User: The site I want an antibody Fv to cover mixes acidic and basic side chains with histidines and prolines, much of it on loops. How does a binder pair those charges while also covering the rings? The target is a cupin type-2 domain-containing protein from Enterococcus.

Target sequence: MTDKDYEKIDEHTARKVLAYGEQLMVVAIAFNGSPETLELHDHPHEQITYVQEGSFEYVIEETTQILHAGESIYVRPHARHGARCISGKGHLIDAFSPIREDYLTKGE

Starting design: VH: QVQLVQSGAEVRKPGASVKVSCKASGDRFRYWDLSWVRQAPGQGLEWMGGIHVFLGYTNYAQAFQGRVTITANESTSTAYMELSSLRSEDTAIYYCARLNADSQALDYWGAGTLVTVSS VL: DIQMTQSPSTLSASIGDRVTITCRASEGISKRLAWYQQKPGKAPKLLIYKASTLESGAPSRFSGSGSGTDFTLTISSLQPDDFATYYCQQSDRGLVTFGGGTKLEIK

A model of the two together, with the target as the first chain:
Amino acid sequence: MTDKDYEKIDEHTARKVLAYGEQLMVVAIAFNGSPETLELHDHPHEQITYVQEGSFEYVIEETTQILHAGESIYVRPHARHGARCISGKGHLIDAFSPIREDYLTKGE
Amino acid sequence: QVQLVQSGAEVRKPGASVKVSCKASGDRFRYWDLSWVRQAPGQGLEWMGGIHVFLGYTNYAQAFQGRVTITANESTSTAYMELSSLRSEDTAIYYCARLNADSQALDYWGAGTLVTVSS
Amino acid sequence: DIQMTQSPSTLSASIGDRVTITCRASEGISKRLAWYQQKPGKAPKLLIYKASTLESGAPSRFSGSGSGTDFTLTISSLQPDDFATYYCQQSDRGLVTFGGGTKLEIK
Repeated sequence: MTDKDYEKIDEHTARKVLAYGEQLMVVAIAFNGSPETLELHDHPHEQITYVQEGSFEYVIEETTQILHAGESIYVRPHARHGARCISGKGHLIDAFSPIREDYLTKGE
Repeated sequence: QVQLVQSGAEVRKPGASVKVSCKASGDRFRYWDLSWVRQAPGQGLEWMGGIHVFLGYTNYAQAFQGRVTITANESTSTAYMELSSLRSEDTAIYYCARLNADSQALDYWGAGTLVTVSS
Repeated sequence: DIQMTQSPSTLSASIGDRVTITCRASEGISKRLAWYQQKPGKAPKLLIYKASTLESGAPSRFSGSGSGTDFTLTISSLQPDDFATYYCQQSDRGLVTFGGGTKLEIK
């Protein structure tokens, strides 16, 4: 279904599309280190994030939570959100609906 | 390769409506967030609104709220923008463009449709 | 809505010059900033997104910097092909705002 290699996104993060169908997509995000500032973004896609490994400062709008491995959080459509790995290394699993077509590379 | 092909130039009188189309050549149109941007002669870019095709919801710039309607047809891979109650200052080139969710930027643009409003 | 203030509105420069164009957001937008080049009679073309990431196919003499409210587009050595109008752009929850544009003219 997807490329097995992680795509580097920035100095601290890499992403891999694990699987997708018509309405659902699951993505792995690997973290090594953390940026100086937490960057927030938004998208129309519904999102559930599961912490596979490590600990994260997770911000949704004006609310901040610390999430540990095994915990999950829901991000509603268009909510500004971002995550910062605070454990040195970490791994998030993000589920999206609809699929993030923008994560699929040209020619696929 | 992604391409956006827009309908041809239009001439209208003040008070009328115009509907411009934008056909996508890619195979994932249903997942796109498609925007409409206009540019009056000698002026800058002005975002009008957009639609997420799969989700069916729209966003409109405040300046166009109540006059613009954006729709999409998945089966024909075509988006539409209709602007009503036209005025001479609506004379512009109207572009469609895809809003990429990751970059939050308009990465593909149509060639534009000239709409002329004159009495 | 987030306002984008772009300056200067017109800039005259010579081939080989280092050129800087600025954009200020009315509130913090992190790195959610894009730059476009537009030539007369053509649609805009994406140059830079996420403040500093160069779009595939864009010349390496273009660079972007900034975070928060203040952003800069730099052309390291101006070429004849670079005379155009440049726009900055942000997106917030699907609402898009452009700067007023900077027309870069030959001196």

Model: Burying a charge costs hydration unless a partner compensates, while rings need a close fit. Every structure and outcome here is computed, and none is an experimental finding. H: and L: mark the binder's heavy and light chains, unprefixed residues are the target's, and numbering is sequential along each chain.

User: What happens in the first round, with H:Ala101Gly and H:Ala105Gly in CDR-H3?

Model: Computed binding goes down sharply, and no reliable complex emerges. H:Ala101 only grazes Asp42, His43, His45, Arg100 and Asp102, and H:Ala105 has no lasting contact, so the glycines may act by loosening the loop. The starting design remains the baseline.

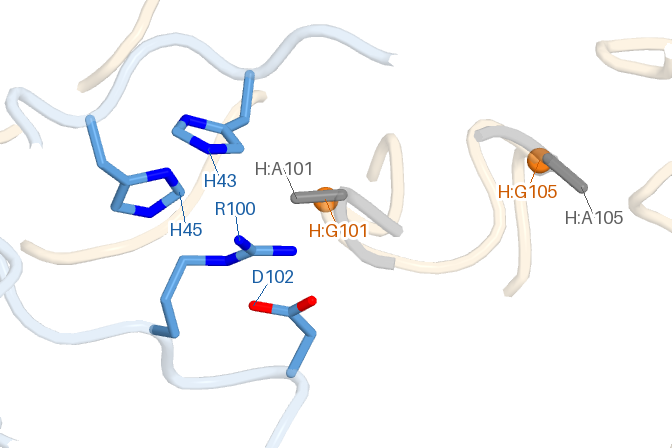
H:Ala101Gly and H:Ala105Gly, with old side chains gray, new ones orange, and target His43, His45, Arg100 and Asp102 blue. Dashes in these pictures mark polar contacts in a single prediction; the text counts only contacts that most of the models share.

User: And H:Ala101Tyr, with L:Ser30Gly in CDR-L1?

Model: This pair is expected to enhance affinity and becomes the baseline. The tyrosine lies against His43 and Pro44, plausibly filling space alanine leaves empty. L:Ser30 brushes Glu39 and Leu40, the glycine only Glu39. Elsewhere, H:Tyr31 meets Pro98, and hydrogen bonds form from L:Lys31's backbone to Glu39 and from L:Arg93 to His78's backbone. The gain belongs to the pair.

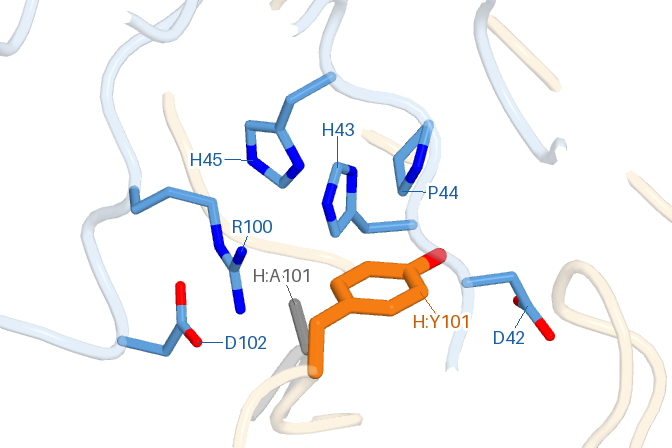
H:Ala101Tyr with Asp42, His43, Pro44 and His45.

User: What about H:Tyr101Gly, with L:Arg93Ser in CDR-L3?

Model: Computed binding goes down steeply, and the variant cannot be placed with confidence. It gives up the ring on His43 and Pro44, plus an arginine that forms a salt bridge with Glu61 and rests on His78. Either loss could be responsible, and the baseline stands.

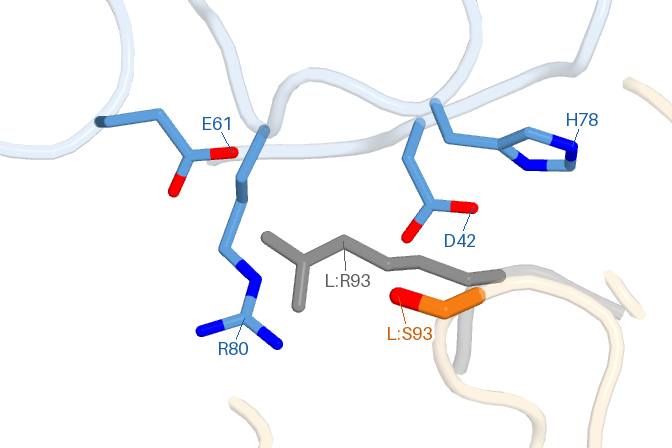
L:Arg93Ser laid onto the earlier design's pose, with Asp42, Glu61, His78 and Arg80.

User: How does H:Asn100Arg in CDR-H3 fare?

Model: Predicted affinity is essentially unchanged, so it is not kept. Asparagine skims Asp102, whereas arginine lies against it, hydrogen-bonds to its backbone and pairs with Glu101. However, the hydrogen bonds from H:Trp32 to Glu101 and from L:Arg93 to His78 disappear, which may cancel the benefit.

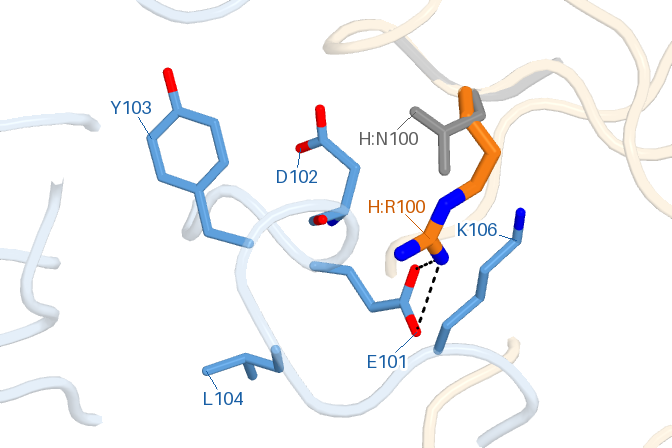
H:Asn100Arg with Glu101, Asp102, Tyr103, Leu104 and Lys106.

User: What do H:Arg28Phe in CDR-H1 and H:Tyr101Leu do?

Model: They are expected to reduce affinity greatly and are dropped. Phenylalanine still sits on Glu101 and Leu104 but cannot make arginine's hydrogen bond to Tyr20. Leucine keeps Pro44 but loses His43, perhaps because a branched chain covers a histidine less well than a ring does. H:Trp32 also loses its bond to Glu101.

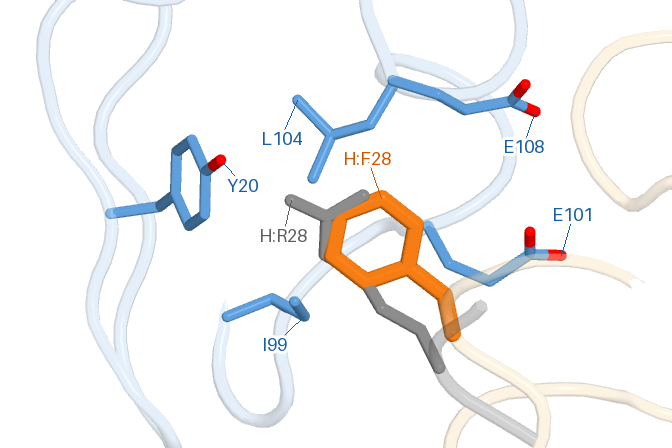
H:Arg28Phe with Tyr20, Glu101 and Leu104.

User: And H:Leu55Tyr in CDR-H2?

Model: Computed binding goes down, so leucine stays. It touches both Pro44 and Pro98, while tyrosine holds only Pro98. H:His52 picks up Pro44, but in this setting that apparently does not compensate.

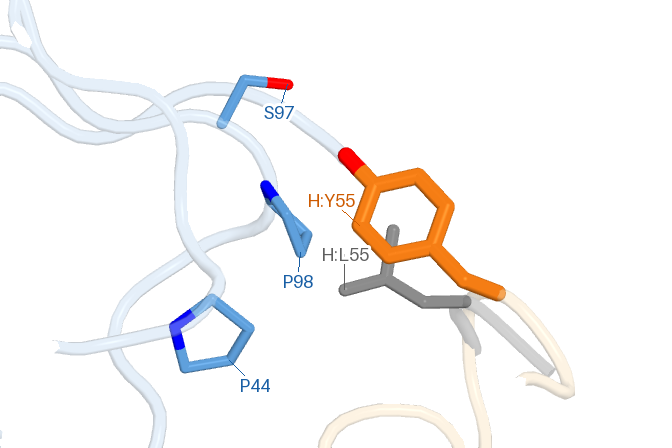
H:Leu55Tyr with Pro44, Ser97 and Pro98.

User: What comes of H:Tyr31Trp in CDR-H1?

Model: Computed binding holds level, and the baseline keeps tyrosine. Both rings cover Pro98, Ile99 and Glu101. Tryptophan swaps a hydrogen bond to Glu22's backbone for packing against that residue, seemingly an even trade.

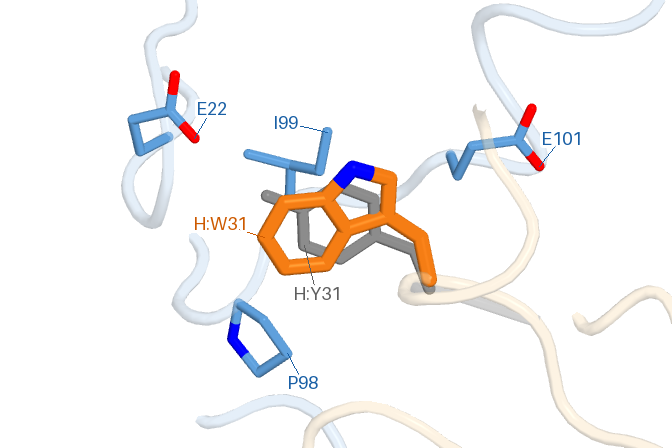
H:Tyr31Trp with Glu22, Pro98, Ile99 and Glu101.

User: How about H:His52Phe in CDR-H2?

Model: Computed binding goes up, and the mutation joins the baseline. Histidine only brushes Pro44, His45 and Pro98, while phenylalanine settles against them. A slightly larger, nonpolar ring probably suits the hydrocarbon faces of the prolines. H:Tyr31 shifts its packing from Pro98 to Glu22, and the gain survives H:Arg28 losing its bond to Tyr20 and H:Leu55 easing off Pro44.

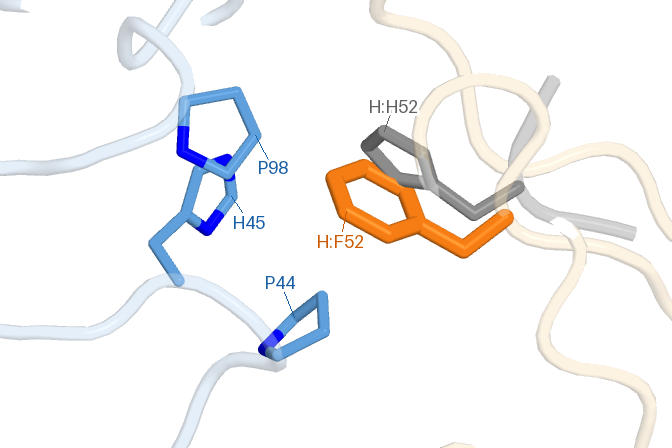
H:His52Phe with Pro44, His45 and Pro98.

User: What does a round with H:Ser103Tyr in CDR-H3 and L:Arg93His give?

Model: Expected affinity stays about the same, so neither is adopted. Serine has no stable contact, and tyrosine just reaches Lys106. Histidine retains the backbone hydrogen bond to Asp42, turns the Glu61 salt bridge into a hydrogen bond, and leaves His78 to rest on Arg80, where arginine faces a like charge. H:Arg30 loses its salt bridge with Glu22.

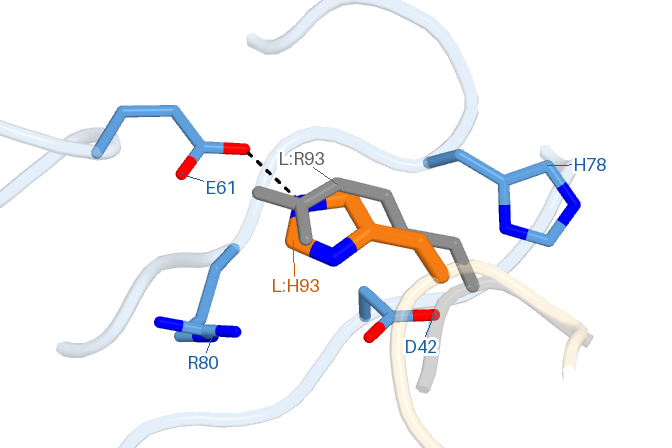
L:Arg93His with Asp42, Glu61, His78 and Arg80.

User: And H:Phe52Glu, with L:Tyr49Glu in the framework?

Model: They are expected to reduce affinity severely, leaving no trustworthy pose, and are discarded. A carboxylate replaces the ring on Pro44, His45 and Pro98, where shedding its water is probably costly. L:Tyr49 only skims Lys106, but its replacement may contribute too.

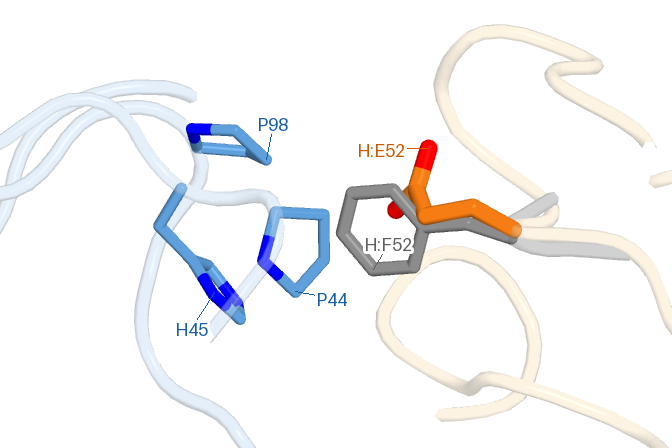
H:Phe52Glu laid onto the earlier design's pose, with Pro44, His45 and Pro98.

User: What does L:Arg93His do alone?

Model: Computed binding goes down, so arginine stays. Histidine hydrogen-bonds to Glu61 and Arg80, and H:Tyr31 regains Pro98, but these apparently fall short of arginine's salt bridge and its hold on His78. The result also suggests that H:Ser103Tyr offsets this loss when the two come together.

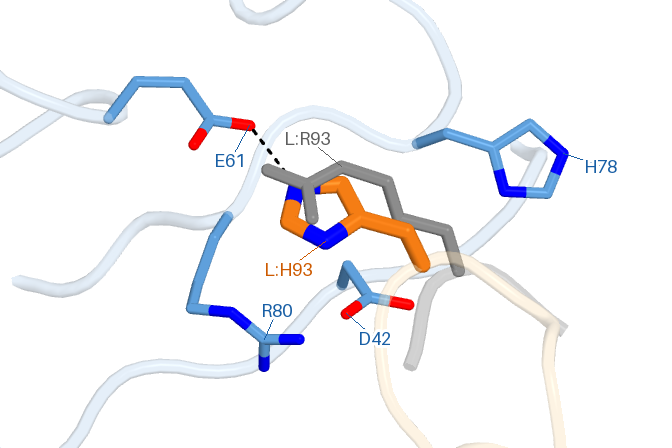
L:Arg93His with Asp42, Glu61, His78 and Arg80.

User: What about combining H:Leu55Tyr and H:Ser103Tyr?

Model: Together they are expected to enhance affinity, and both enter the baseline. H:Leu55 by now only grazes the prolines, so tyrosine gains a seat on Pro98 with little to lose at Pro44. That may be why it fares differently beside H:Phe52 than beside H:His52. H:Tyr103 may also help, although its faint contact with Lys106 does not explain how.

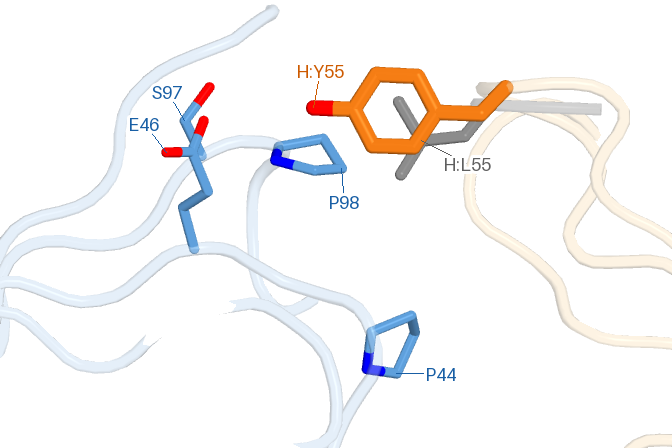
H:Leu55Tyr with Pro44, Glu46, Ser97 and Pro98.

User: How do H:Tyr55Asn and, in CDR-L3, L:Gly94Tyr fare?

Model: Computed binding goes down, and the baseline is unchanged. The small, polar asparagine lets go of Pro98. L:Tyr94 lies on His78, which glycine hardly reaches, and H:Tyr57 takes over from H:Tyr101 there. H:Tyr31 moves its packing from Glu22 to Pro98, and H:Trp32 loses its bond to Glu101. Lost ring contact is a plausible cause, but neither mutation is isolated.

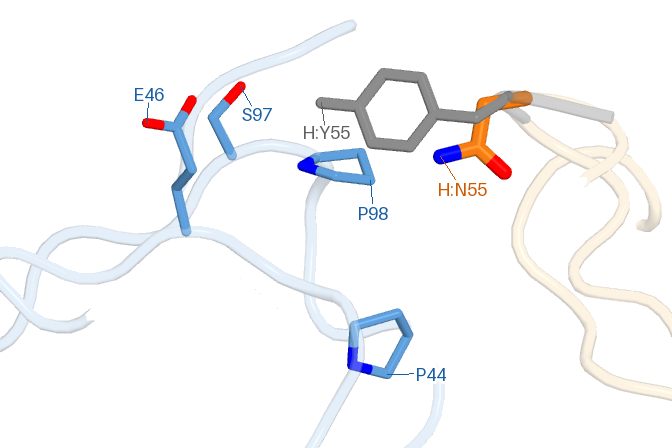
H:Tyr55Asn with Pro44, Glu46, Ser97 and Pro98.

User: And H:Phe54Ile in CDR-H2, with L:Lys50Phe in CDR-L2?

Model: There is no clear change in predicted affinity, and neither is carried forward. Isoleucine loses Gln23 but keeps Pro98, suggesting that nonpolar contact with the proline matters more. Neither L:Lys50 nor L:Phe50 engages the target steadily.

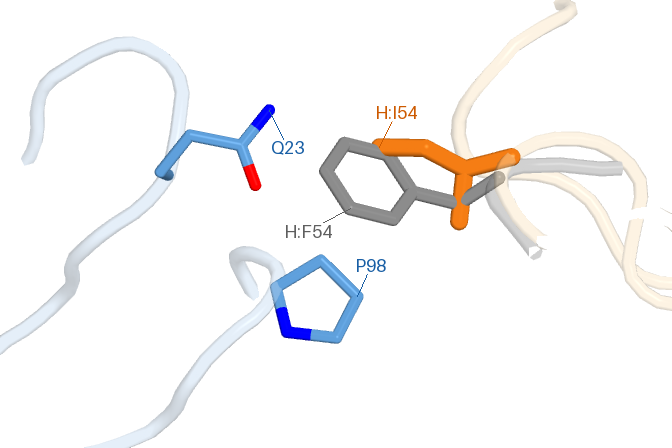
H:Phe54Ile with Gln23 and Pro98.

User: What about H:Gln104Lys in CDR-H3, with L:Lys31His in CDR-L1?

Model: The pair is expected to reduce affinity and is set aside. Where glutamine skims His41 and Asp42, lysine forms a salt bridge with Asp42 and bonds to its backbone. Histidine keeps the existing Glu39 contacts and adds a hydrogen bond. H:Tyr55 also bonds to Ser97's backbone, and L:Arg93 leans on Asp42. These added contacts leave the decline unexplained.

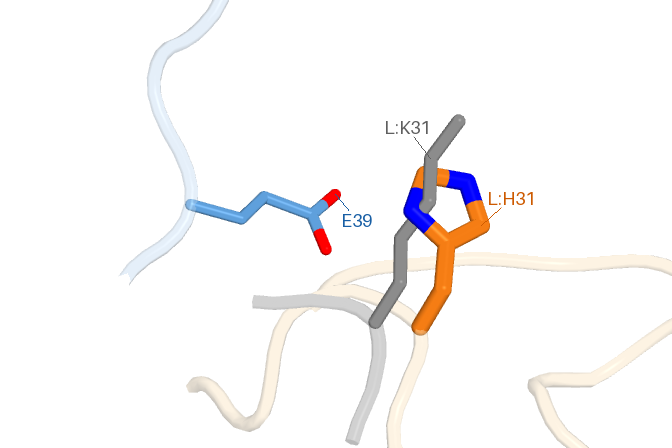
L:Lys31His with Glu39.

User: Which design is best overall?

Model: It is the baseline carrying H:His52Phe, H:Leu55Tyr, H:Ala101Tyr, H:Ser103Tyr and L:Ser30Gly. Its computed binding is far above that of the start, and its interface is predicted with confidence.

Final design: VH: QVQLVQSGAEVRKPGASVKVSCKASGDRFRYWDLSWVRQAPGQGLEWMGGIFVFYGYTNYAQAFQGRVTITANESTSTAYMELSSLRSEDTAIYYCARLNYDYQALDYWGAGTLVTVSS VL: DIQMTQSPSTLSASIGDRVTITCRASEGIGKRLAWYQQKPGKAPKLLIYKASTLESGAPSRFSGSGSGTDFTLTISSLQPDDFATYYCQQSDRGLVTFGGGTKLEIK

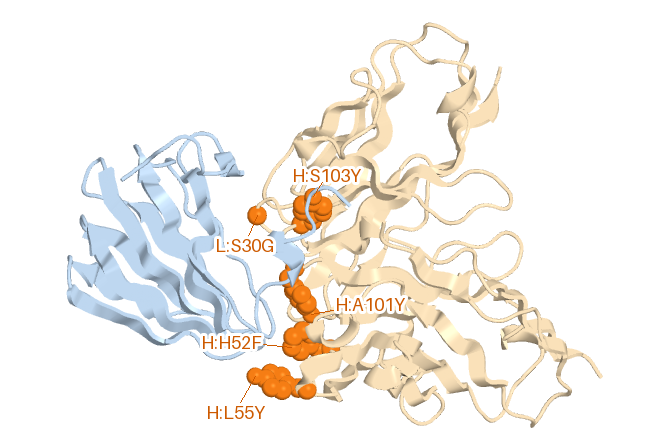
The whole final complex, with the target pale blue, the binder pale orange and side chains that differ from the start as orange spheres.

User: So what does this target want from a binder?

Model: The predictions favor aromatic rings over His43, Pro44, His45 and Pro98. H:Phe52 is the clearest case, while H:Tyr101, H:Tyr55 and the peripheral H:Tyr103 each arrive as part of a pair, and H:Tyr55 depends on its setting. H:Tyr31 can give way to another large ring, and H:Phe54 apparently to a branched nonpolar side chain.

Around that patch, the favored design matches charges and hydrogen bonds. H:Arg98 and H:Trp32 meet Glu101, H:Asp102 pairs with Arg15, and H:Arg28 lies along Glu101 and Leu104. L:Lys31, L:Arg32 and L:Arg93 hold Glu39, Leu40 and Asp42 through hydrogen bonds involving backbone, with the long, positive L:Arg93 preferred to histidine.

The predictions disfavor the variants that put glycines in CDR-H3, bring a carboxylate to the prolines or strip the ring from H:Tyr101 or H:Tyr55, though all involve paired mutations. Variants with extra salt bridges to Glu101 or Asp42 show no computed gain, so the better prospect is to cover the target's rings closely while preserving the polar contacts around them.